# Side-chain swaps in a nanobody against a PC4 domain protein

The target is the transcriptional coactivator p15 (PC4) C-terminal domain-containing protein from Lacibacter.

Target sequence: MSSNSFHIMVETKTKGKFRMEVEHYYSSAQVERFKIKGKNDRYILMEKRLDLKRQPWKVTKVDINTSNYQEAAMALRDMQDAIDSYLNQKGNKKEP

Starting nanobody, numbered sequentially like the target: EVQLVESGGGLVQAGGSLRLSCVASGIDYDLDLMAWYRQPPGNERDWVATISNGNTHYADSVKGRFTVSRDNAKNTLYLQMNSLEPEDTATYYCWDLSYQIWGQGTLVTVSS

The two are predicted to dock like this:
């Protein structure tokens, strides 16, 4: 059971706005890993390299049916942005 | 930085074949979650084929004629296109789901 779960809001052009549960299941000095939970026990795995300024995000597993990859890519990017916003707000309250 | 560069496009007669290449560059790159798209002149990009965690999937319009393969030693994804038809005329793009990036495209023109 993870103690680091939170929710994000994702907005897409085709499906509107919805909440997703995210589990922050791994953290180190170089990488953080997230599990974004979907319906029917499906999930997305992503990692963010903390030592990279360009292209820090990588999707490592996705269970999305692939016929609409453009919409999927936009949604994945929106999820990454939402996770970044959540973590930035959390970190900002603790920094001088 | 991960980058994708497509090549192998050109002019071919109907019934002919072409093999497209998508060379990927970047540290620890893996070709597990990638796709081919195409954009016919004046139209939107259409999905062509996917390789996802070792499995391949194809649009109905290309099934049986196109084959996706990869060579991890060369960091290259291939699209083998056989029995080409004029309706296959398009700019072909490779797309990486993991990094959510596109290549610049390679033009395929199929003449009658």
């Amino acid at each position: 059971m993870s103690s680091n779960s939170f929710h994000i809001m994702v907005e897409t052009k085709t499906k509107g706005k919805f909440r997703m549960e995210v589990e922050h299941y791994y953290s180190s000095a170089q990488v953080e890993r997230f599990k974004i939970k979907g319906k029917n026990d499906r999930y997305i795995l992503m990692e963010k390299r903390l030592d990279l300024k360009r292209q820090p995000w990588k999707v490592t597993k996705v269970d999305i049916n692939t016929s609409n990859y453009q919409e999927a890519a936009m949604a994945l990017r929106d999820m990454q942005d939402a996770i970044d916003s959540y973590l930035n707000q959390k970190g900002n309250k603790k920094e001088p | 930085e991960v980058q994708l560069v497509e090549s192998g496009g050109g002019l071919v007669q109907a019934g002919g074949s072409l093999r497209l290449s998508c060379v990927a560059s970047g540290i620890d790159y893996d070709l597990d979650l990638m796709a081919w798209y195409r954009q016919p002149p004046g139209n939107e990009r259409d999905w062509v084929a996917t390789i996802s965690n070792g499995n391949t999937h194809y649009a109905d319009s290309v099934k049986g004629r196109f084959t996706v393969s990869r060579d991890n030693a060369k960091n290259t994804l291939y699209l083998q296109m056989n029995s080409l038809e004029p309706e296959d005329t398009a700019t072909y793009y490779c797309w990486d789901l993991s990094y959510q990036i596109w290549g610049q495209g390679t033009l395929v023109t199929v003449s009658s």

All structures and binding outcomes here come from prediction, not from measurement.

1. For the T50V and Y99P variant, predicted affinity falls sharply from that of the starting design. Binder T50 in CDR2 originally rests against target T66 and Y69, and Y99 in CDR3 against target K58. The variant has no reliable pose. Proline removes the aromatic ring and constrains the backbone, which may disturb the hydrogen bonds from neighboring S98 to target V59, but valine's share is unknown.

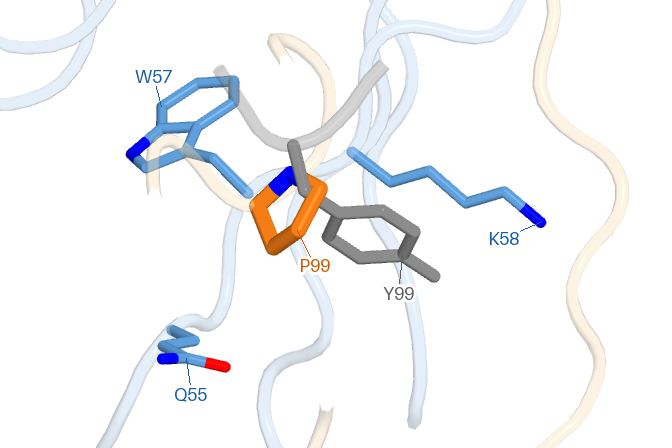
Y99P near target Q55, W57 and K58, with the old side chain gray, the new one orange and target residues blue. Only one of the repeated predictions is pictured each time, with dashes for its possible hydrogen bonds; the description keeps to bonds found in a majority of the models.

2. Per the model, D28N with S98L probably lowers affinity greatly. Binder D28 in CDR1 only grazes target R49 and K58, whereas S98 hydrogen-bonds to the backbone of target V59. The swaps remove a negative charge and a hydroxyl, and either loss could explain why no dependable complex emerges.

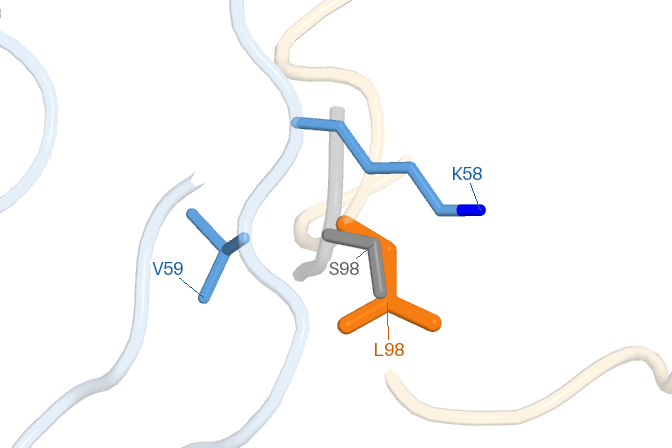
S98L beside target K58 and V59.

3. The binder with W95V and S98R, both in CDR3, should bind more avidly than the starting design. V95 gives up tryptophan's packing on target Y69 and only brushes A73. R98 keeps the backbone pairing with target V59 and lies against K58, despite their like charges. Elsewhere, binder L33 gains contact with target T60 and K61, and binder R45 bonds to target Q70, while the V2 bond to target Q55 and the Q100 packing on target R77 disappear. The gain may stem from this rearrangement more than from either side chain. Both swaps are carried forward.

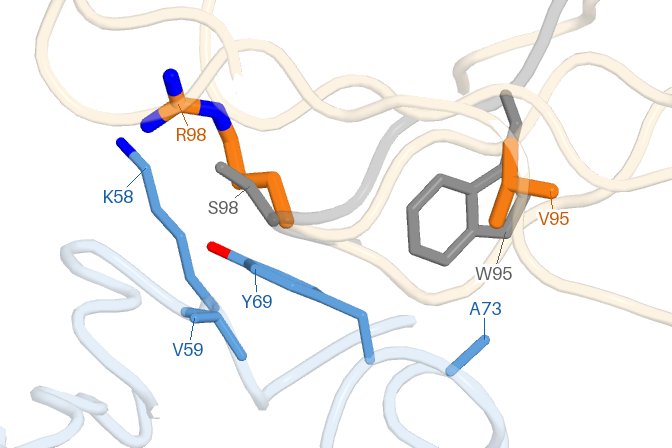
S98R and W95V with target K58, V59, Y69 and A73.

4. With L33N and S52I, predicted binding becomes much worse than in the best design so far. Binder L33 in CDR1 covers target strand residues T60, K61 and V62, and S52 in CDR2 hydrogen-bonds to the V62 backbone. The variant cannot be placed with confidence, plausibly because the swaps make a nonpolar contact polar and a polar contact nonpolar.

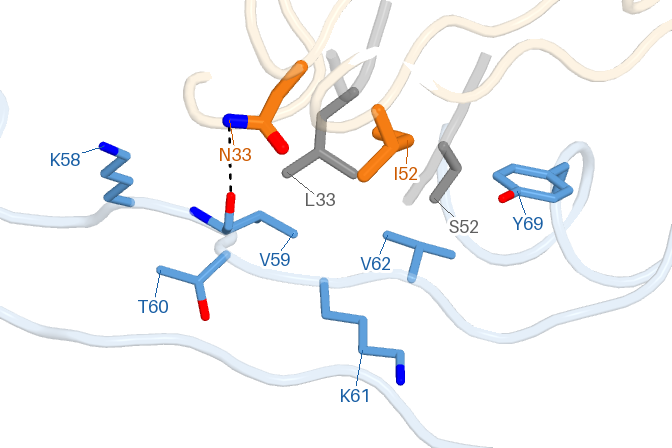
L33N and S52I with target K58 through V62 and Y69.

5. For the T50M, S52F and N53I variant, computed affinity declines steeply. Before the swaps, these CDR2 residues respectively touch target Y69, bond to the V62 backbone and lean on K61. Larger or greasier replacements may crowd the target strand and cannot supply serine's hydroxyl, although no trustworthy pose is available to show this.

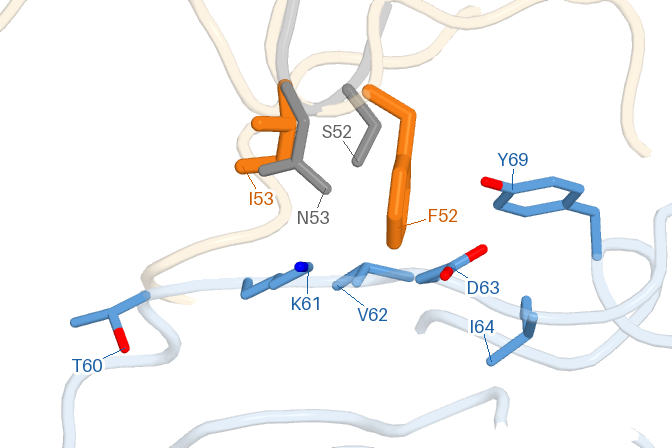
S52F and N53I, laid onto the earlier design's pose, near target T60 through I64 and Y69.

6. The model suggests that S52A with R98W greatly reduces affinity. Alanine lacks the hydroxyl with which binder S52 can bond to target V62, and tryptophan puts a rigid ring where flexible R98 lies along target K58. The pose is again uncertain. Alanine is too small to crowd anything, so any harm at position 52 more likely reflects the missing hydroxyl.

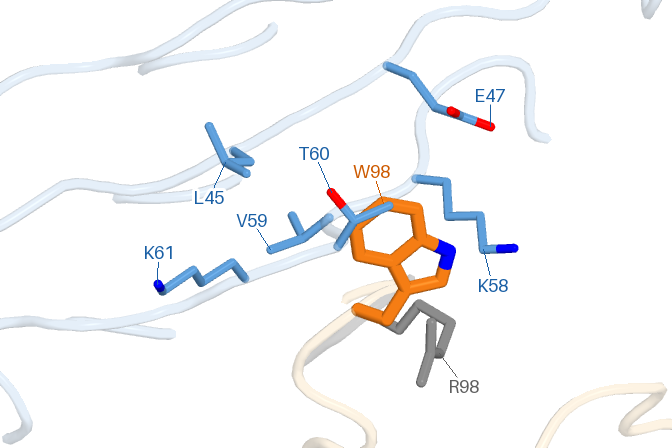
R98W, laid onto the earlier design's pose, near target L45, E47 and K58 through K61.

7. The binder with N53F and Y99D is expected to bind far less avidly than the best design so far. Binder N53 and Y99 sit against target K61 and K58, respectively, and the variant has no credible pose. Aspartate might seem a natural partner for lysine, but it sacrifices a ring that can lie along the lysine's hydrocarbon stem. F53 may also contribute.

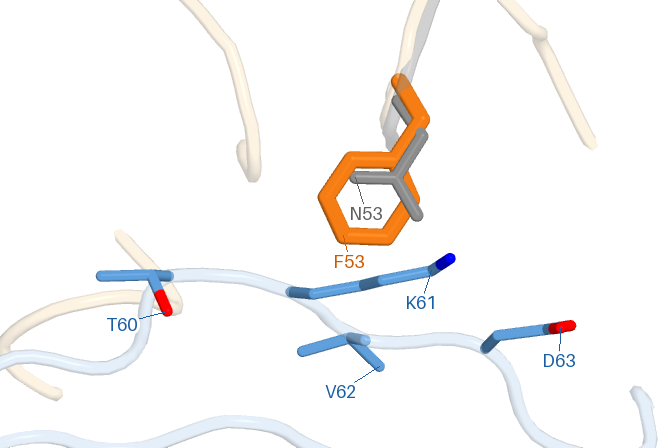
N53F, laid onto the earlier design's pose, near target T60 through D63.

8. With Q100I and I101L in CDR3, predicted binding holds about level. Binder Q100 touches target L76 and hydrogen-bonds to R77 and Q80, whereas I100 packs against A73, L76 and R77 on the same helix. Nonpolar contact apparently compensates for the lost bonds. Position 101 only skims target Q55 in either form. Neither swap is kept.

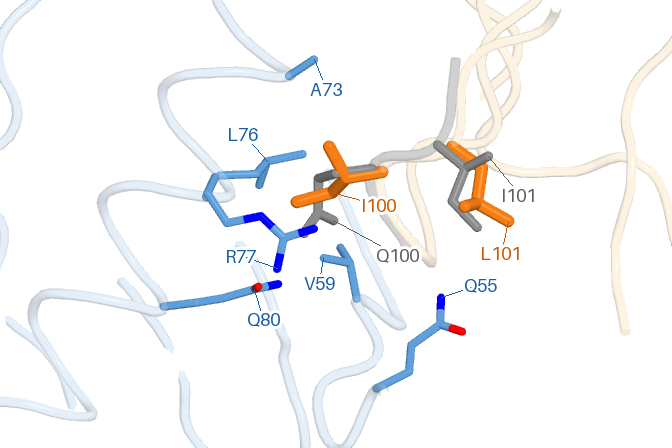
Q100I and I101L with target Q55, V59, A73, L76, R77 and Q80.

9. For the L33V, H57F and L97F variant, modelled affinity drops sharply. The shorter binder V33 retains target V62 but no longer reaches T60 or K61. In CDR2, position 57 moves from target Y69 to N65, and in CDR3, position 97 trades target L76 for Y69 while keeping A73. Binder D46 and S52 lose their bonds to target Q70 and V62, and W47 leaves target T66. Although the V2 bond to target Q55 returns, the reshaped surface seems to fit less well.

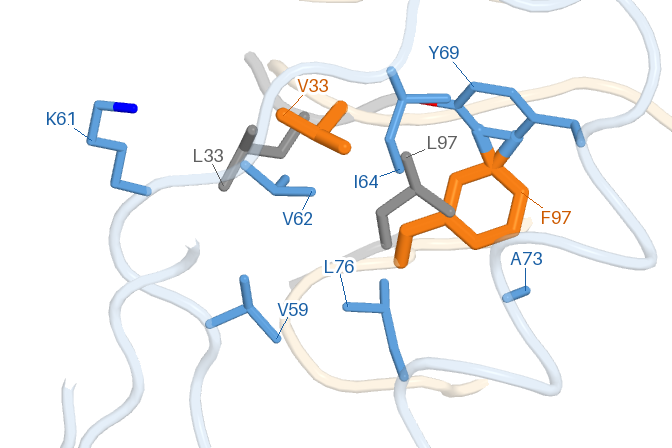
L97F and L33V with target V59, K61, V62, I64, Y69, A73 and L76.

10. According to the model, L33V, S52R and L97M together probably weaken binding greatly. Valine shortens the binder's reach toward target T60 and K61, arginine replaces the small serine bonded to V62, and methionine replaces the branched leucine against A73 and L76. No convincing pose results, so these possible causes cannot be separated.

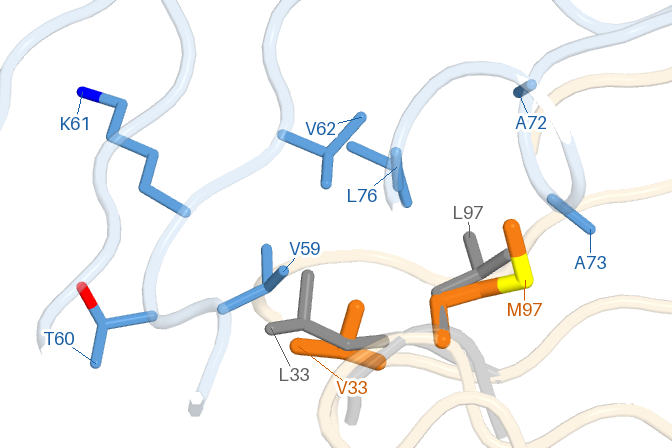
L97M and L33V, laid onto the earlier design's pose, near target V59 through V62, A72, A73 and L76.

11. The binder with N53S, R98K and Q100R should bind much less avidly than the best design so far. The original residues contact target K61, K58 and R77, respectively, and the variant has no settled pose. R100 adds a positive charge near R77 and could be repelled. Like charge is not always prohibitive, however, since binder R98 is tolerated beside target K58.

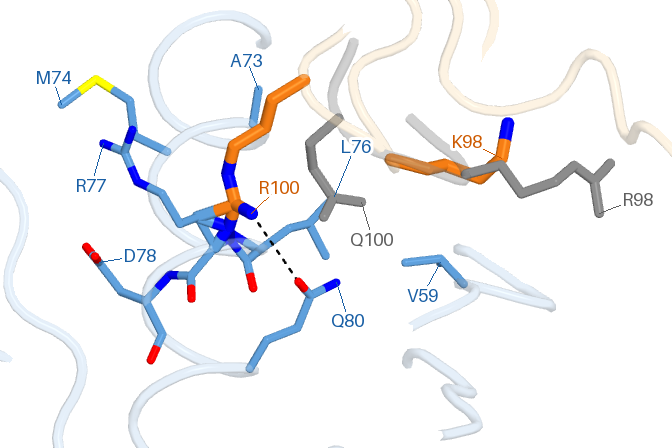
Q100R and R98K with target V59, A73, M74, L76, R77, D78 and Q80.

12. With H57K and R98S, predicted binding improves. Binder K57 keeps histidine's contact with target Y69 and adds a salt bridge to D63 and a hydrogen bond to the I64 backbone, though it also approaches positively charged target R42. Restored S98 removes the like charge beside target K58 and regains its extra bond to the V59 backbone. Binder Q100 picks up target A73, while L33 leaves target T60. Either swap could account for the gain, and both are carried forward.

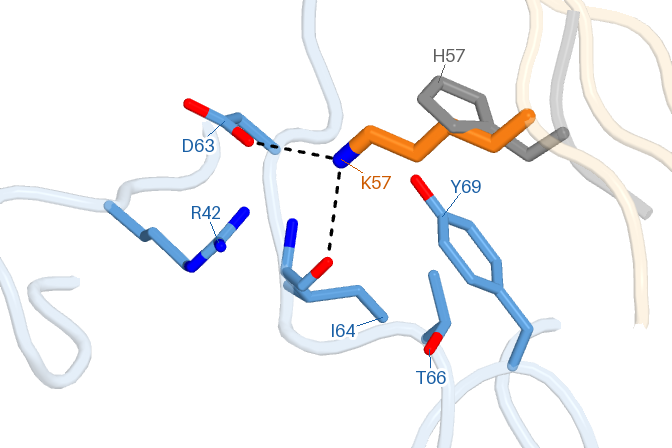
H57K with target R42, D63, I64, T66 and Y69.

13. For the Y29F and D32F variant, predicted affinity declines steeply. Neither CDR1 residue has a stable target contact beforehand, and afterward F32 merely grazes target T60. Binder framework residues R45, D46 and W47 all lose hydrogen bonds to target Q70. The effect appears indirect, and the local contacts do not explain it.

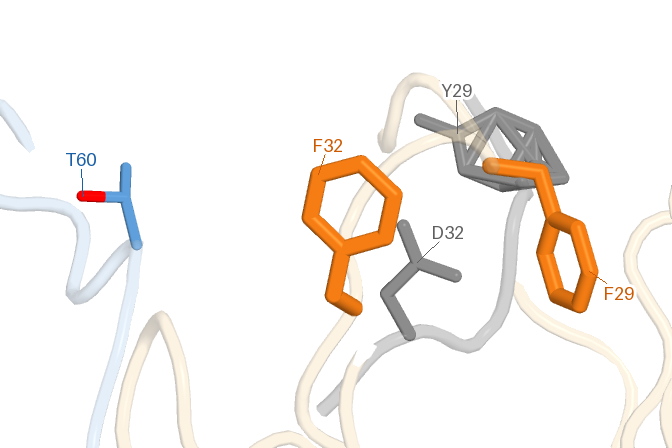
D32F and Y29F with target T60.

14. Per the model, D28A, D32F and V95W together probably boost affinity. The pose shifts, and binder position 32, previously without steady contact, lays its new ring across target V59, T60, K61 and V62. Binder L33 moves from that strand to target Y69. Restored W95 covers target Y69, Q70 and A73, where valine had no lasting contact. A28 makes no stable contact, but binder Y29 and V2 gain backbone bonds to target K58 and Q55. Since D32F also appears in the previous variant, its value seems to depend on the surrounding residues. All three swaps are carried forward.

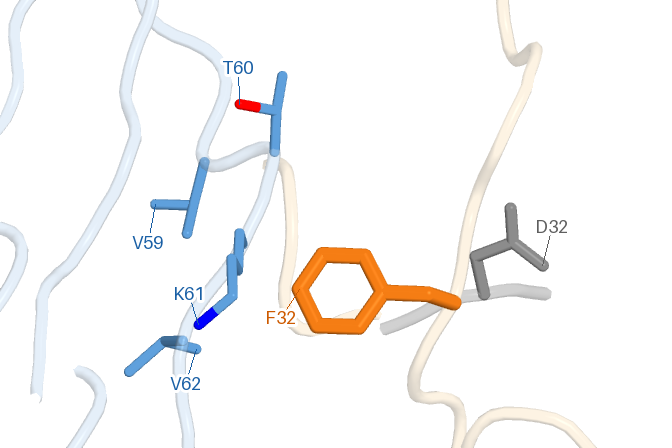
D32F against target V59, T60, K61 and V62.

15. The binder with F32N, L33I and L97F is predicted to bind far less avidly than the best design so far. N32 loses the ring's hold on target V59 through V62, and I33 leaves target Y69 and only brushes V62. F97 keeps leucine's contacts with target V62, I64 and L76 and adds Y69 and A72. Binder D30 gains a salt bridge to target K58, but Y29 loses its bond there and Y37 releases target Q70. The added contacts apparently cannot replace the lost packing.

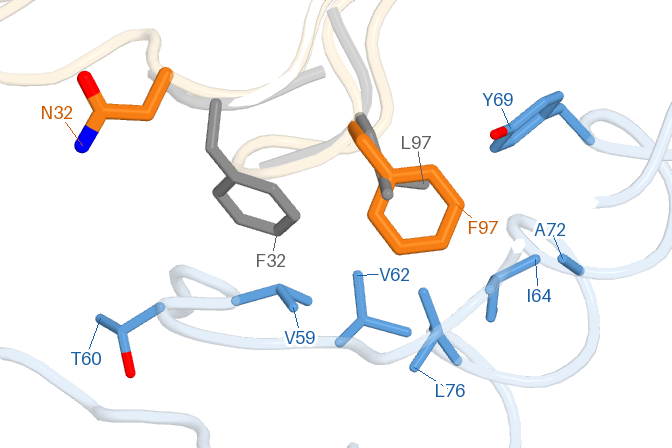
L97F and F32N with target V59, T60, V62, I64, Y69, A72 and L76.

16. With L97Q and S98A, computed binding worsens greatly. Binder Q97 brings a polar amide against nonpolar target V62 and L76 and loses I64. A98 keeps the backbone pairing with target V59 but lacks serine's additional bond. Binder F32 slips off target V59 and T60, and Y29 loses its bond to target K58. New contacts from binder Y37 to target Y69 and A73, and a salt bridge from binder E44 to target K13, do not appear to compensate.

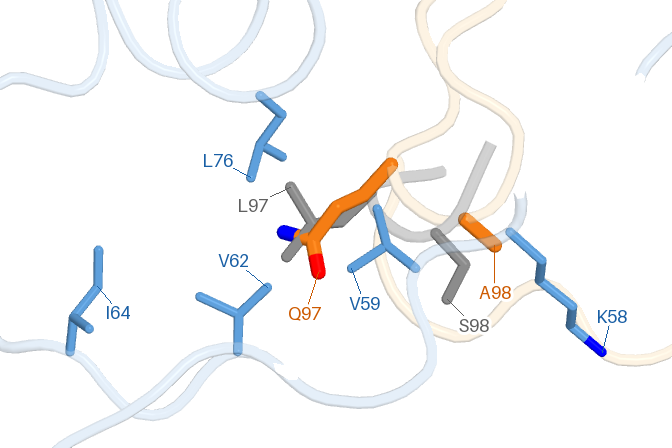
L97Q and S98A with target K58, V59, V62, I64 and L76.

17. For the S98Y and Q100R variant, predicted affinity falls sharply, and no reliable pose is found. Tyrosine replaces the compact binder serine bonded to target V59, and arginine replaces the glutamine resting on target R77. As in variant 11, charge repulsion is plausible, but Q100R is never tested alone.

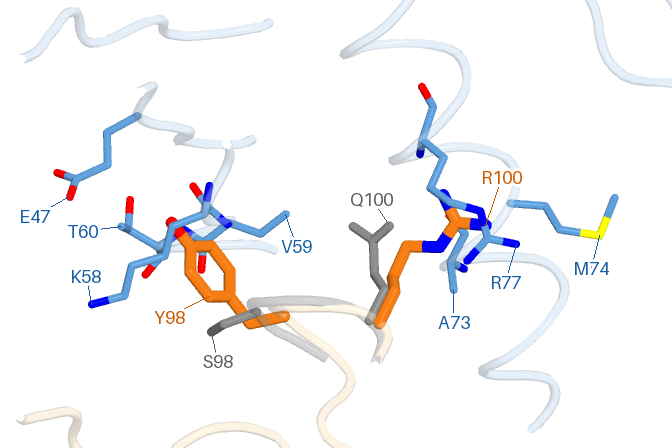
S98Y and Q100R, laid onto the earlier design's pose, near target E47, K58, V59, T60, A73, M74 and R77.

The best design overall is variant 14, which has a confidently modelled interface and is predicted to bind far better than the start. Its net swaps are D28A, D32F and H57K, since positions 95 and 98 return to their original residues. K57's earlier contacts are not among those that define the final interface.

Final sequence: EVQLVESGGGLVQAGGSLRLSCVASGIAYDLFLMAWYRQPPGNERDWVATISNGNTKYADSVKGRFTVSRDNAKNTLYLQMNSLEPEDTATYYCWDLSYQIWGQGTLVTVSS

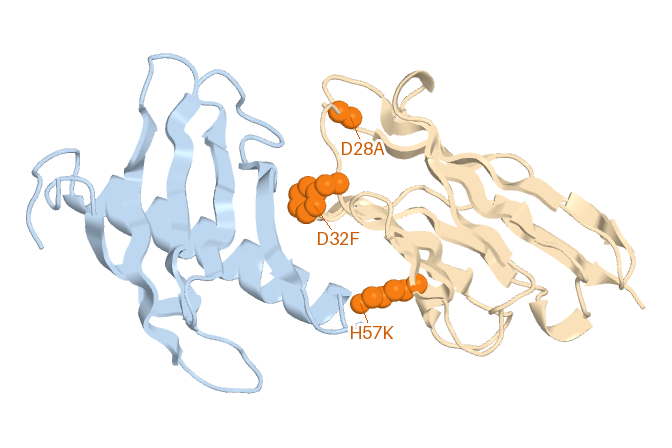
The final complex, with the target pale blue, the binder pale orange and side chains that differ from the start as orange spheres.

The predictions favor a binder that grips both the target strand from K58 to V62 and the helix face from Y69 to R77. Along the strand, they favor an aromatic ring at binder position 32, with Y29 retained and A28 and W95 present, plus a serine at 98 bonding to the target V59 backbone and a tyrosine at 99 against target K58. Between strand and helix, leucine at binder position 97 suits the nonpolar patch of target V62, I64 and L76. On the helix, binder W95, L33, W47 and T50 gather around target Y69, while Y37 and W102 meet target Q70. Binder position 100 accepts uncharged glutamine or isoleucine beside target R77, and E1 and V2 add polar links to target R54 and Q55.

The predictions disfavor variants that replace binder L33, S52, N53, L97 or Y99, put leucine or an aromatic ring at 98, or place arginine at 100. Because every variant combines swaps, these cautions apply more firmly to the combinations than to any single residue.